The target is the mitochondrial ubiquinone biosynthesis protein COQ4 homolog from Rhabditida.

Target sequence: MIAAMSEVTVLPSILKKIHSRMENDVEGRVILSKKPRVNESTVDRNYLRSLPDGTFGREYERFLEKLKTSPDNRPPVKYIDDLDLLYVMQRYRETHDFTHTILEMKPNMLGEVTVKYFEAIQLGLPMCISAAIFGGARLGPKHRQLFTTYYLPWIVETAIKCRLFIALDWESRFHLPISDIQKELGFQPFSLDK

Starting nanobody binder, numbered sequentially along the chain: QVQLVESGGGLVQPRGSLRLSCAASGFTLSEYTMSWYRQAPGKEREMVSTIISLSSYTNYSDSVKGRFTISRDNAKNTVYLHMNSLKPEDTAVYYCNASNRRPTPWGQGTQVTVSS

Predicted structure:
């Protein structure tokens, strides 16, 4: 009960900080103003399929296809009364698969834990922090060794150095190679052969 | 109706310069991400340069980086590709395209030929 009340009071202040960081980004201001959504009605998957291999849009569509899922396969946000803060939470949830695609993290336990660490560092959302810690604890010994040795150092550095992902106009970049977006954001892709 | 008209192509000597123009009608260019593509005979169309709609962020393929500059003039509803230090490998039909989540039709393009 006390822990649940603490989460309720902490979440709005964290969302306000994210909102402020988005307002200080030229693209983030437009995102907050226009409030674009990412769902089955706003994402033209036929267009994405037509894009060249290695482009953000093509690989995002492959991510959705491999999971046999859609852009709006997320539970509704129910507990946020402020419409601007509600939108910040919605944008985070709707861009999570974009983050997987750009970081080249597969939708498996190791990839999901890695993305949750990234999101926890960039956003500070309580649910991201909890998912990162809980997910890390559930890794088997082999995956935990891989994660702590290779993924974690890379993702911590990446999350600190990169531009704020949630502020980006992702939908205007579908046609760009992932490598070009990675350069823009300021990080190197993950590789085990380092 | 959305239209993009490319112009400014021609025959040019190696190391020469050209400025391509892409005039937009039927939509406000500043609301769209604008890209230049090129297609050489027997090759696939490839992205050359992009200017993101609202941020002025610009992107270039490795083959043109440092030689080409994309810019736009919102008052004229026109995007430009300033091409310097042209090489025979730059010979292609150049197309502009607007995108904002959905494809736009391709125009006729403008031919650039760099003599060898």
């Amino acid at each position: 009960m006390i822990a649940a009340m603490s989460e309720v009071t902490v979440l709005p202040s964290i969302l306000k900080k994210i909102h402020s960081r988005m307002e200080n980004d030229v693209e983030g201001r437009v995102i907050l103003s226009k409030k674009p959504r990412v769902n089955e009605s706003t994402v033209d998957r036929n267009y994405l399929r037509s894009l060249p291999d290695g482009t953000f849009g093509r690989e995002y569509e492959r991510f959705l296809e491999k999971l046999k899922t859609s852009p709006d396969n997320r539970p509704p946000v129910k507990y946020i009364d402020d419409l601007d803060l509600l939108y910040v939470m919605q944008r985070y949830r709707e861009t999570h698969d974009f983050t997987h695609t750009i970081l080249e993290m597969k939708p498996n336990m190791l990839g999901e834990v890695t993305v949750k660490y990234f999101e926890a560092i960039q956003l500070g959302l309580p649910m991201c922090i909890s998912a990162a810690i809980f997910g890390g604890a559930r890794l088997g010994p082999k995956h935990r060794q891989l994660f702590t040795t290779y993924y974690l150092p890379w993702i911590v550095e990446t999350a600190i150095k990169c531009r704020l992902f949630i502020a980006l106009d992702w939908e205007s970049r579908f046609h760009l190679p992932i490598s070009d977006i990675q350069k823009e954001l300021g990080f190197q892709p993950f590789s085990l052969d380092k | 109706q959305v239209q993009l008209v490319e112009s400014g192509g021609g025959l040019v000597q190696p190391r020469g310069s050209l400025r391509l123009s892409c005039a937009a009608s039927g939509f406000t260019l500043s609301e769209y991400t604008m890209s230049w593509y090129r297609q050489a005979p027997g090759k696939e169309r490839e992205m050359v340069s992009t200017i993101i709609s609202l941020s002025s962020y610009t992107n270039y393929s490795d083959s043109v980086k440092g030689r080409f500059t994309i810019s736009r003039d919102n008052a004229k509803n026109t995007v430009y590709l300033h091409m310097n230090s042209l090489k025979p490998e730059d010979t292609a039909v150049y197309y502009c395209n607007a995108s904002n989540r959905r494809p736009t039709p391709w125009g006729q393009g403008t031919q650039v030929t760099v003599s060898s």

None of these binders has been made or assayed, so all structures and binding effects are predictions.

## Mutant 1: positions 50 and 53

p.Thr50Leu/p.Ser53Asp leaves the binder's predicted hold on the target much looser than that of the parent (the best design so far, here the starting one). In CDR2, Thr50 hydrogen-bonds to target His175 and rests against Leu176, while binder Ser53 only grazes target Asp169. Leucine cannot make that hydrogen bond, and aspartate may repel Asp169. The mutant has no reliable pose, and either swap could be responsible.

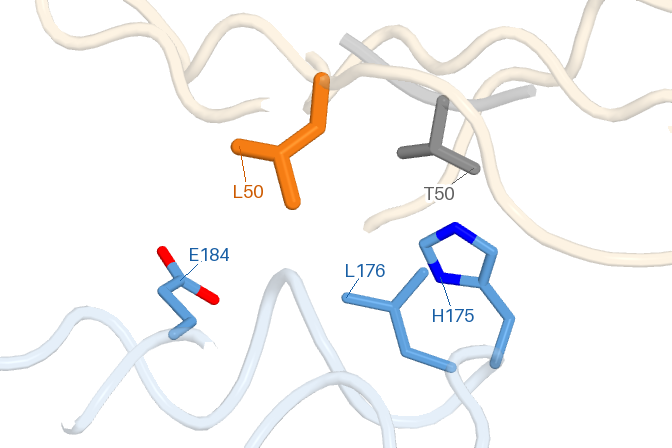
The p.Thr50Leu swap near target His175, Leu176 and Glu184, with the old side chain gray, the new one orange and target residues blue. Each close-up shows one of several predicted models, with close polar atoms joined by dashes; the text follows the consensus of the predictions, so the two can differ.

## Mutant 2: position 101

Per the model, p.Arg101Thr probably lowers affinity for the target. Arg101 in CDR3 forms a salt bridge with target Glu171 and hydrogen-bonds to Thr42 and the backbone of Arg37, though it also lies near the like-charged Arg91. Short, neutral threonine presumably cannot span this network, and the mutant's placement becomes uncertain.

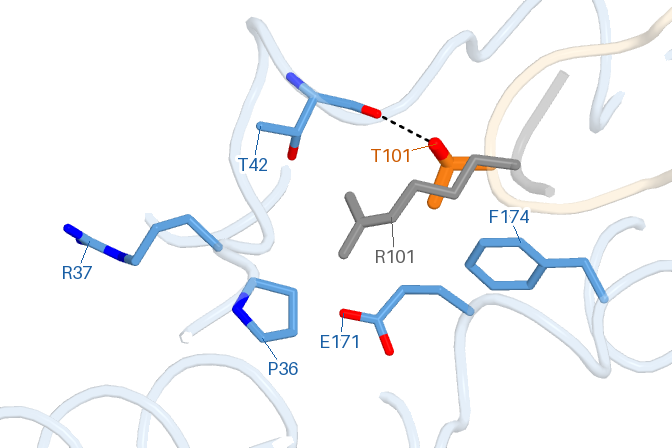
The p.Arg101Thr swap with target Arg37, Thr42 and Glu171.

## Mutant 3: position 52

Under p.Ile52Asp, predicted binding is far worse. Ile52 in CDR2 lies against target Arg173. An acid might seem a natural partner for arginine, yet no dependable pose emerges. Arginine also has a hydrocarbon stem, so this contact may rely on nonpolar packing.

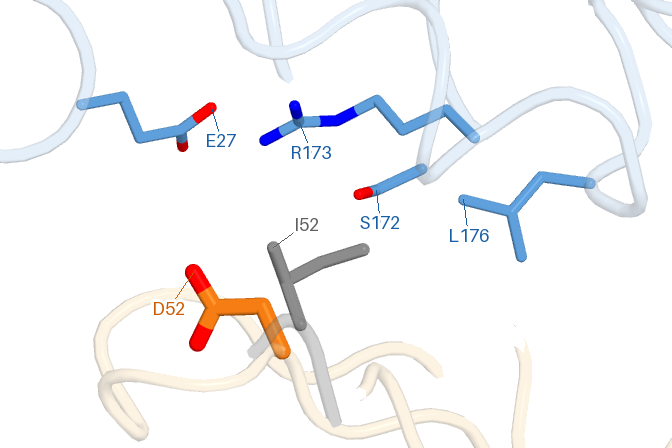
The p.Ile52Asp swap, laid onto the parent's pose, with target Glu27, Ser172, Arg173 and Leu176.

## Mutant 4: position 54

p.Leu54Tyr tightens the binder's predicted hold on the target. Leu54 in CDR2 touches target Val30; tyrosine keeps that contact and extends to Lys34. The longer ring probably covers more of this helical surface. Elsewhere, binder Asn100 gains a hydrogen bond to target Ser172. This mutant becomes the parent.

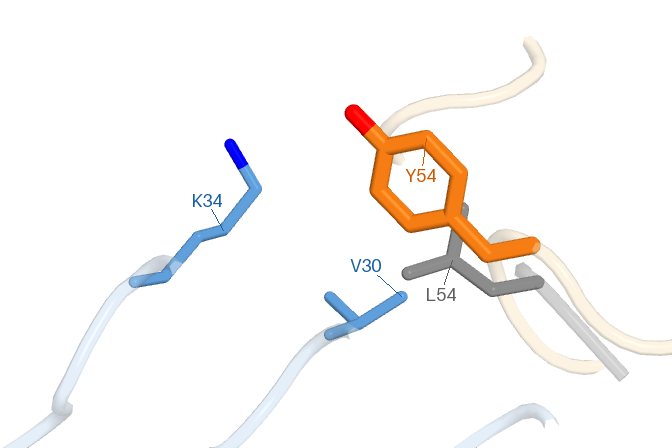
The p.Leu54Tyr swap with target Val30 and Lys34.

## Mutant 5: position 55

The model suggests that p.Ser55Glu sharply lowers affinity. Ser55 in CDR2 sits against target Glu27 and hydrogen-bonds to it. Glutamate replaces a small hydroxyl with a larger, negative group beside that acid, so repulsion or crowding may explain why the mutant cannot be placed with confidence.

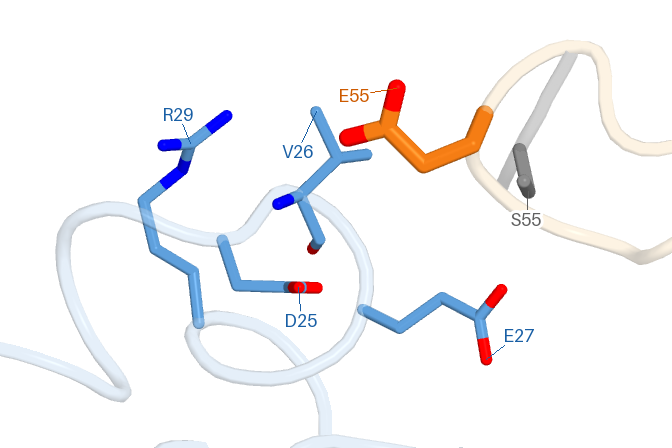
The p.Ser55Glu swap, laid onto the parent's pose, with target Asp25, Val26, Glu27 and Arg29.

## Mutant 6: positions 99 and 101

With p.Ser99Tyr/p.Arg101Ile, computed binding is much worse. In the parent's CDR3, Ser99 contacts target His175 and Arg101 contacts target Glu171. The mutant adds bulk at the first position, removes a positive charge at the second, and has no trustworthy pose. Losing Arg101 is already unfavorable in mutant 2, so this result says little about tyrosine at 99 alone.

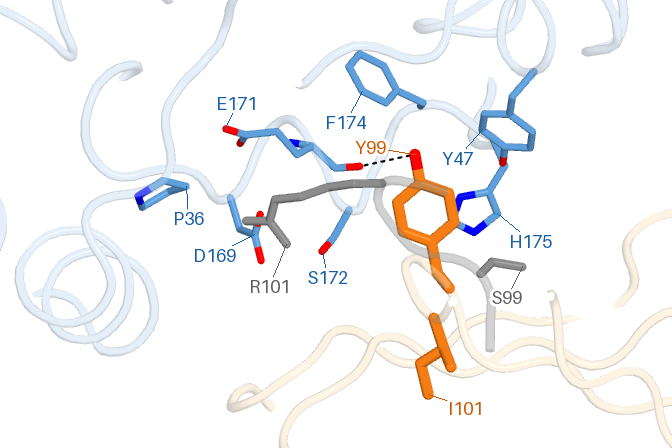
The p.Ser99Tyr/p.Arg101Ile swaps with target Tyr47, Glu171, Ser172, Phe174 and His175.

## Mutant 7: position 52

p.Ile52Asp, now on the parent carrying Tyr54, leaves the modelled hold far looser. Binder Ile52 still leans on target Arg173 in this parent, and aspartate again gives no clear pose. The nearby tyrosine does not appear to compensate.

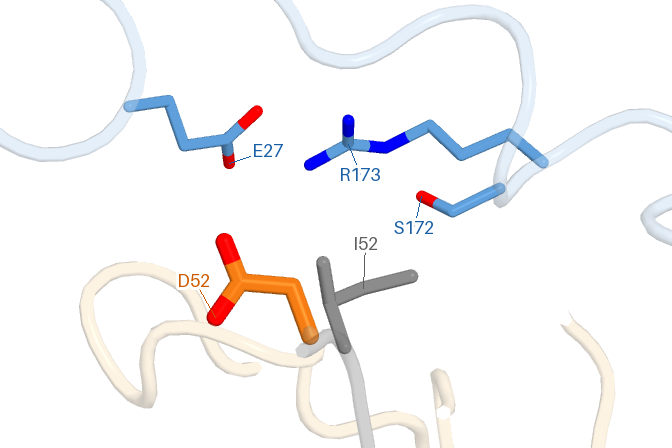
The p.Ile52Asp swap with target Glu27, Ser172 and Arg173.

## Mutant 8: position 52

According to the model, p.Ile52Ser probably reduces affinity a great deal, and the pose is again unresolved. Serine is uncharged, so negative charge alone cannot account for the results at binder position 52. Both replacements give up isoleucine's nonpolar bulk against target Arg173, which is the likelier cause.

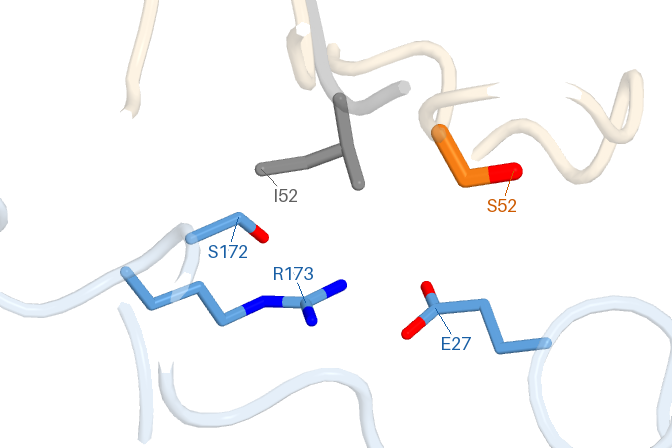
The p.Ile52Ser swap with target Glu27, Ser172 and Arg173.

## Mutant 9: position 57

Under p.Tyr57Asn, binding is predicted to be worse. Tyr57 in CDR2 lies against target Glu184, and asparagine trades this packing for a hydrogen bond to the same residue. Binder Thr33 gains contacts with target Ser172 and His175, as does binder Met47 with target Leu176. However, binder Thr50 loses its bond to target His175, and binder Ser55 parts from target Glu27. The ring may help seat CDR2 in a way that the smaller amide cannot.

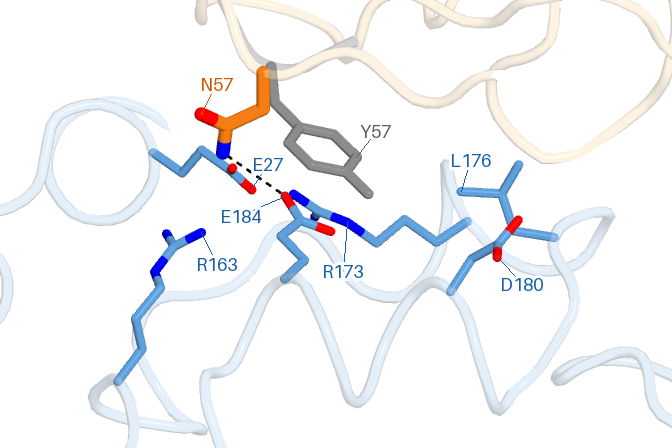
The p.Tyr57Asn swap with target Glu27, Leu176, Asp180 and Glu184.

## Mutant 10: positions 50 and 103

p.Thr50Val/p.Pro103Ser loosens the predicted hold greatly, leaving no convincing pose. Valine at binder position 50 keeps threonine's shape but lacks the hydroxyl that bonds to target His175. Serine in CDR3 removes the rigid proline ring that rests on target Tyr47. Both losses could matter, and their effects cannot be separated.

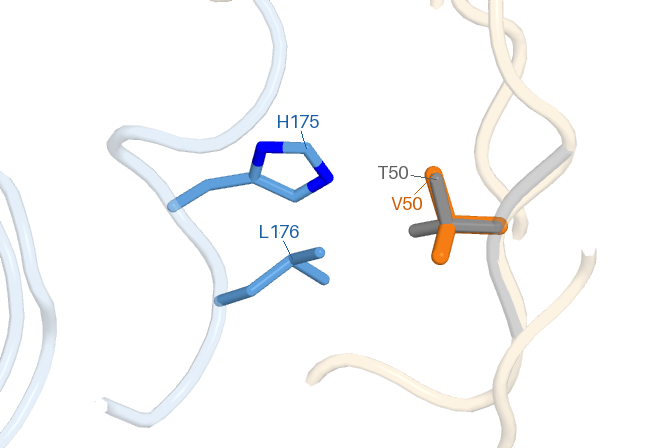
The p.Thr50Val swap, laid onto the parent's pose, with target His175 and Leu176.

## Mutant 11: positions 33 and 100

Per the model, p.Thr33Ser/p.Asn100Tyr probably boosts affinity. In the parent, Thr33 in CDR1 and Asn100 in CDR3 both hydrogen-bond to target Ser172. The new Ser33 nestles against that residue and bonds to its backbone, while Tyr100 lies on target Glu171.

Binder Arg101 gains a backbone-to-backbone hydrogen bond with target Glu171, and binder Arg102 meets target Tyr47, although binder Ser99 eases away from target His175. A closer fit of CDR3 may explain the gain, but neither swap can be credited alone. Both carry forward into the new parent.

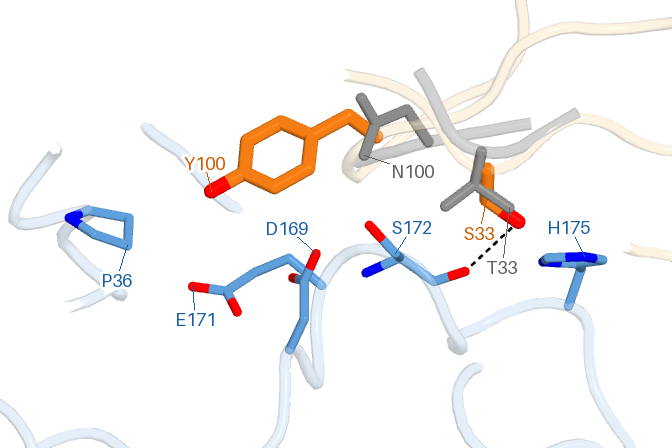
The p.Thr33Ser/p.Asn100Tyr swaps with target Asp169, Glu171, Ser172 and His175.

## Mutant 12: position 52

With p.Ile52Glu, expected binding is far worse. Glutamate reaches further than aspartate, yet the prospect of a salt bridge with target Arg173 still yields no settled pose. Every polar replacement for binder Ile52 fares similarly, supporting the inference that nonpolar packing matters here.

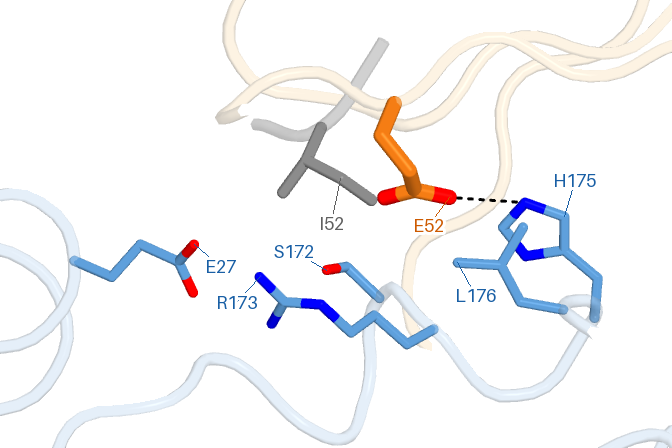
The p.Ile52Glu swap with target Glu27, Ser172, Arg173 and Leu176.

## Mutant 13: positions 53 and 102

p.Ser53Tyr/p.Arg102Tyr leaves the computed hold looser than the parent's. Ser53 in CDR2 now hydrogen-bonds to target Asp169 and Ser172, whereas tyrosine there merely brushes Lys34. In CDR3, Tyr102 keeps Arg102's contact with target Tyr47 but forfeits its salt bridge to Asp44.

Binder Arg101 picks up hydrogen bonds to target Thr42, and binder Tyr54 stops resting on target Lys34. The lost polar pairings probably outweigh the gains, though each swap's share is unknown.

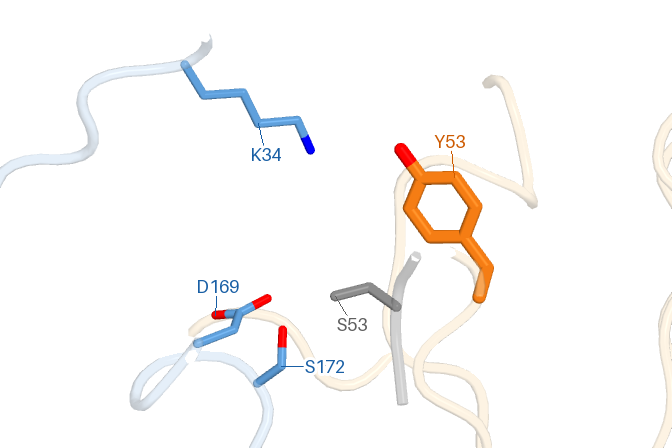
The p.Ser53Tyr swap with target Lys34, Asp169 and Ser172.

## Mutant 14: position 99

The model indicates that p.Ser99Phe greatly boosts affinity. Ser99 in CDR3 scarcely reaches target Tyr47, Ser172 and His175. Phenylalanine presses against all of them and Phe174 as well, apparently filling a hollow lined with aromatic rings.

Binder Ser33 gains a further hydrogen bond to target Ser172. Binder Ser35 and Thr50 lose their bonds to target His175, and binder Tyr54 loses its packing against target Lys34, but the ring's fit seems to more than repay this. The mutant becomes the parent.

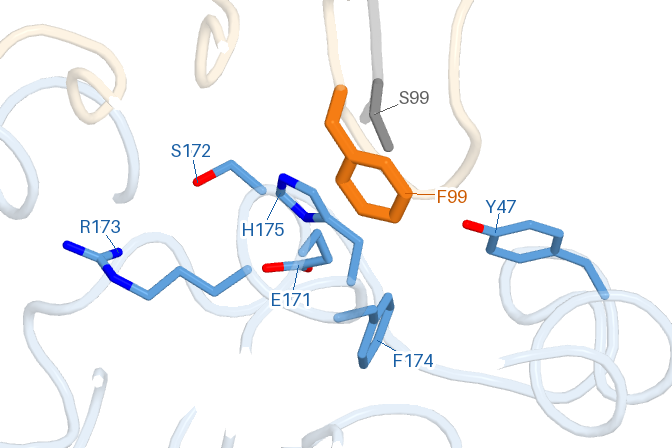
The p.Ser99Phe swap with target Tyr47, Ser172, Phe174 and His175.

## Mutant 15: position 99

Under p.Phe99Leu, predicted binding is much worse. Leucine at this binder position still touches target Tyr47 and His175 but misses Ser172 and Phe174. The contacts lost in mutant 14 return, while the extra bond from binder Ser33 disappears, and binder Met47 and Tyr100 come away from target Leu176 and Glu171, respectively. Hydrophobicity alone seems insufficient: the hollow probably suits a larger, flat ring.

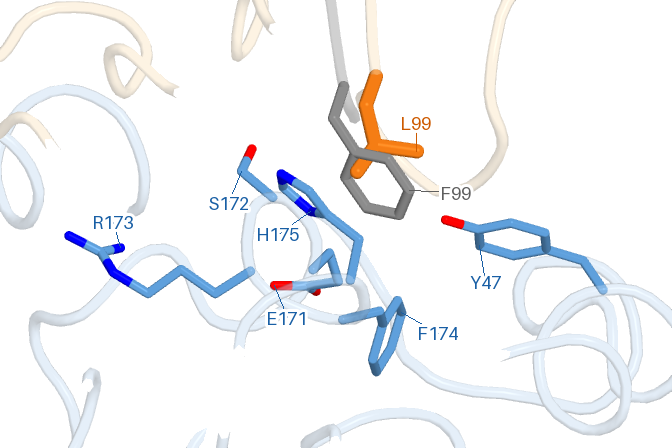
The p.Phe99Leu swap with target Tyr47, Ser172, Phe174 and His175.

## The resulting design

The best design overall is mutant 14, which carries p.Thr33Ser/p.Leu54Tyr/p.Ser99Phe/p.Asn100Tyr. It is predicted to bind far better than the starting nanobody, and its interface is modelled with confidence.

Final sequence: QVQLVESGGGLVQPRGSLRLSCAASGFTLSEYSMSWYRQAPGKEREMVSTIISYSSYTNYSDSVKGRFTISRDNAKNTVYLHMNSLKPEDTAVYYCNAFYRRPTPWGQGTQVTVSS

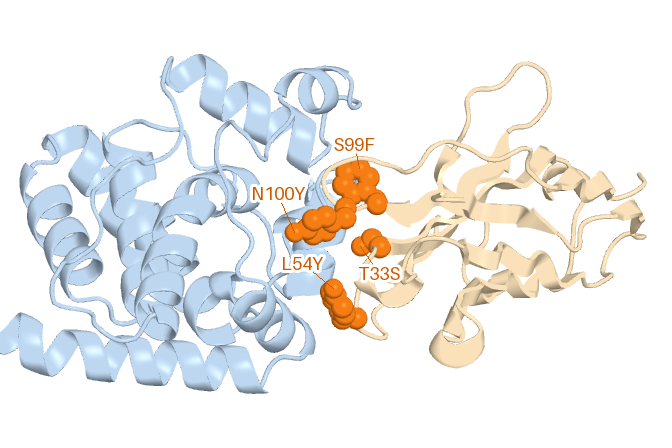
The final complex, with the target pale blue, the binder pale orange and the side chains that differ from the start as orange spheres.

## What this target wants

The predictions favor a binder that wraps the target's Asp169 to Leu176 stretch. The clearest preferences are phenylalanine at binder position 99, set among target Tyr47, Ser172, Phe174 and His175, and nonpolar isoleucine at 52, against target Arg173. Tyrosines are also favored at binder position 54, by target Val30 and Lys34, and at 57, on target Glu184. Binder Ser33 and Tyr100 are favored as a pair, contacting target Ser172 and Glu171.

Long, positive Arg101 on the binder suits the area around target Arg37, Thr42 and Glu171. Binder Ser53 (bonding to target Asp169 and Ser172), Arg102 (pairing with target Asp44) and Pro103 (on target Tyr47) also look worth keeping, though they are only changed alongside other swaps. The same caveat applies to binder Thr50, whose bond to target His175 proves dispensable once Phe99 is present.

On the binder, the predictions argue against polar or acidic residues at 52, an acid at 55 beside target Glu27, smaller replacements for the rings at 57 and 99, and short, neutral residues at 101.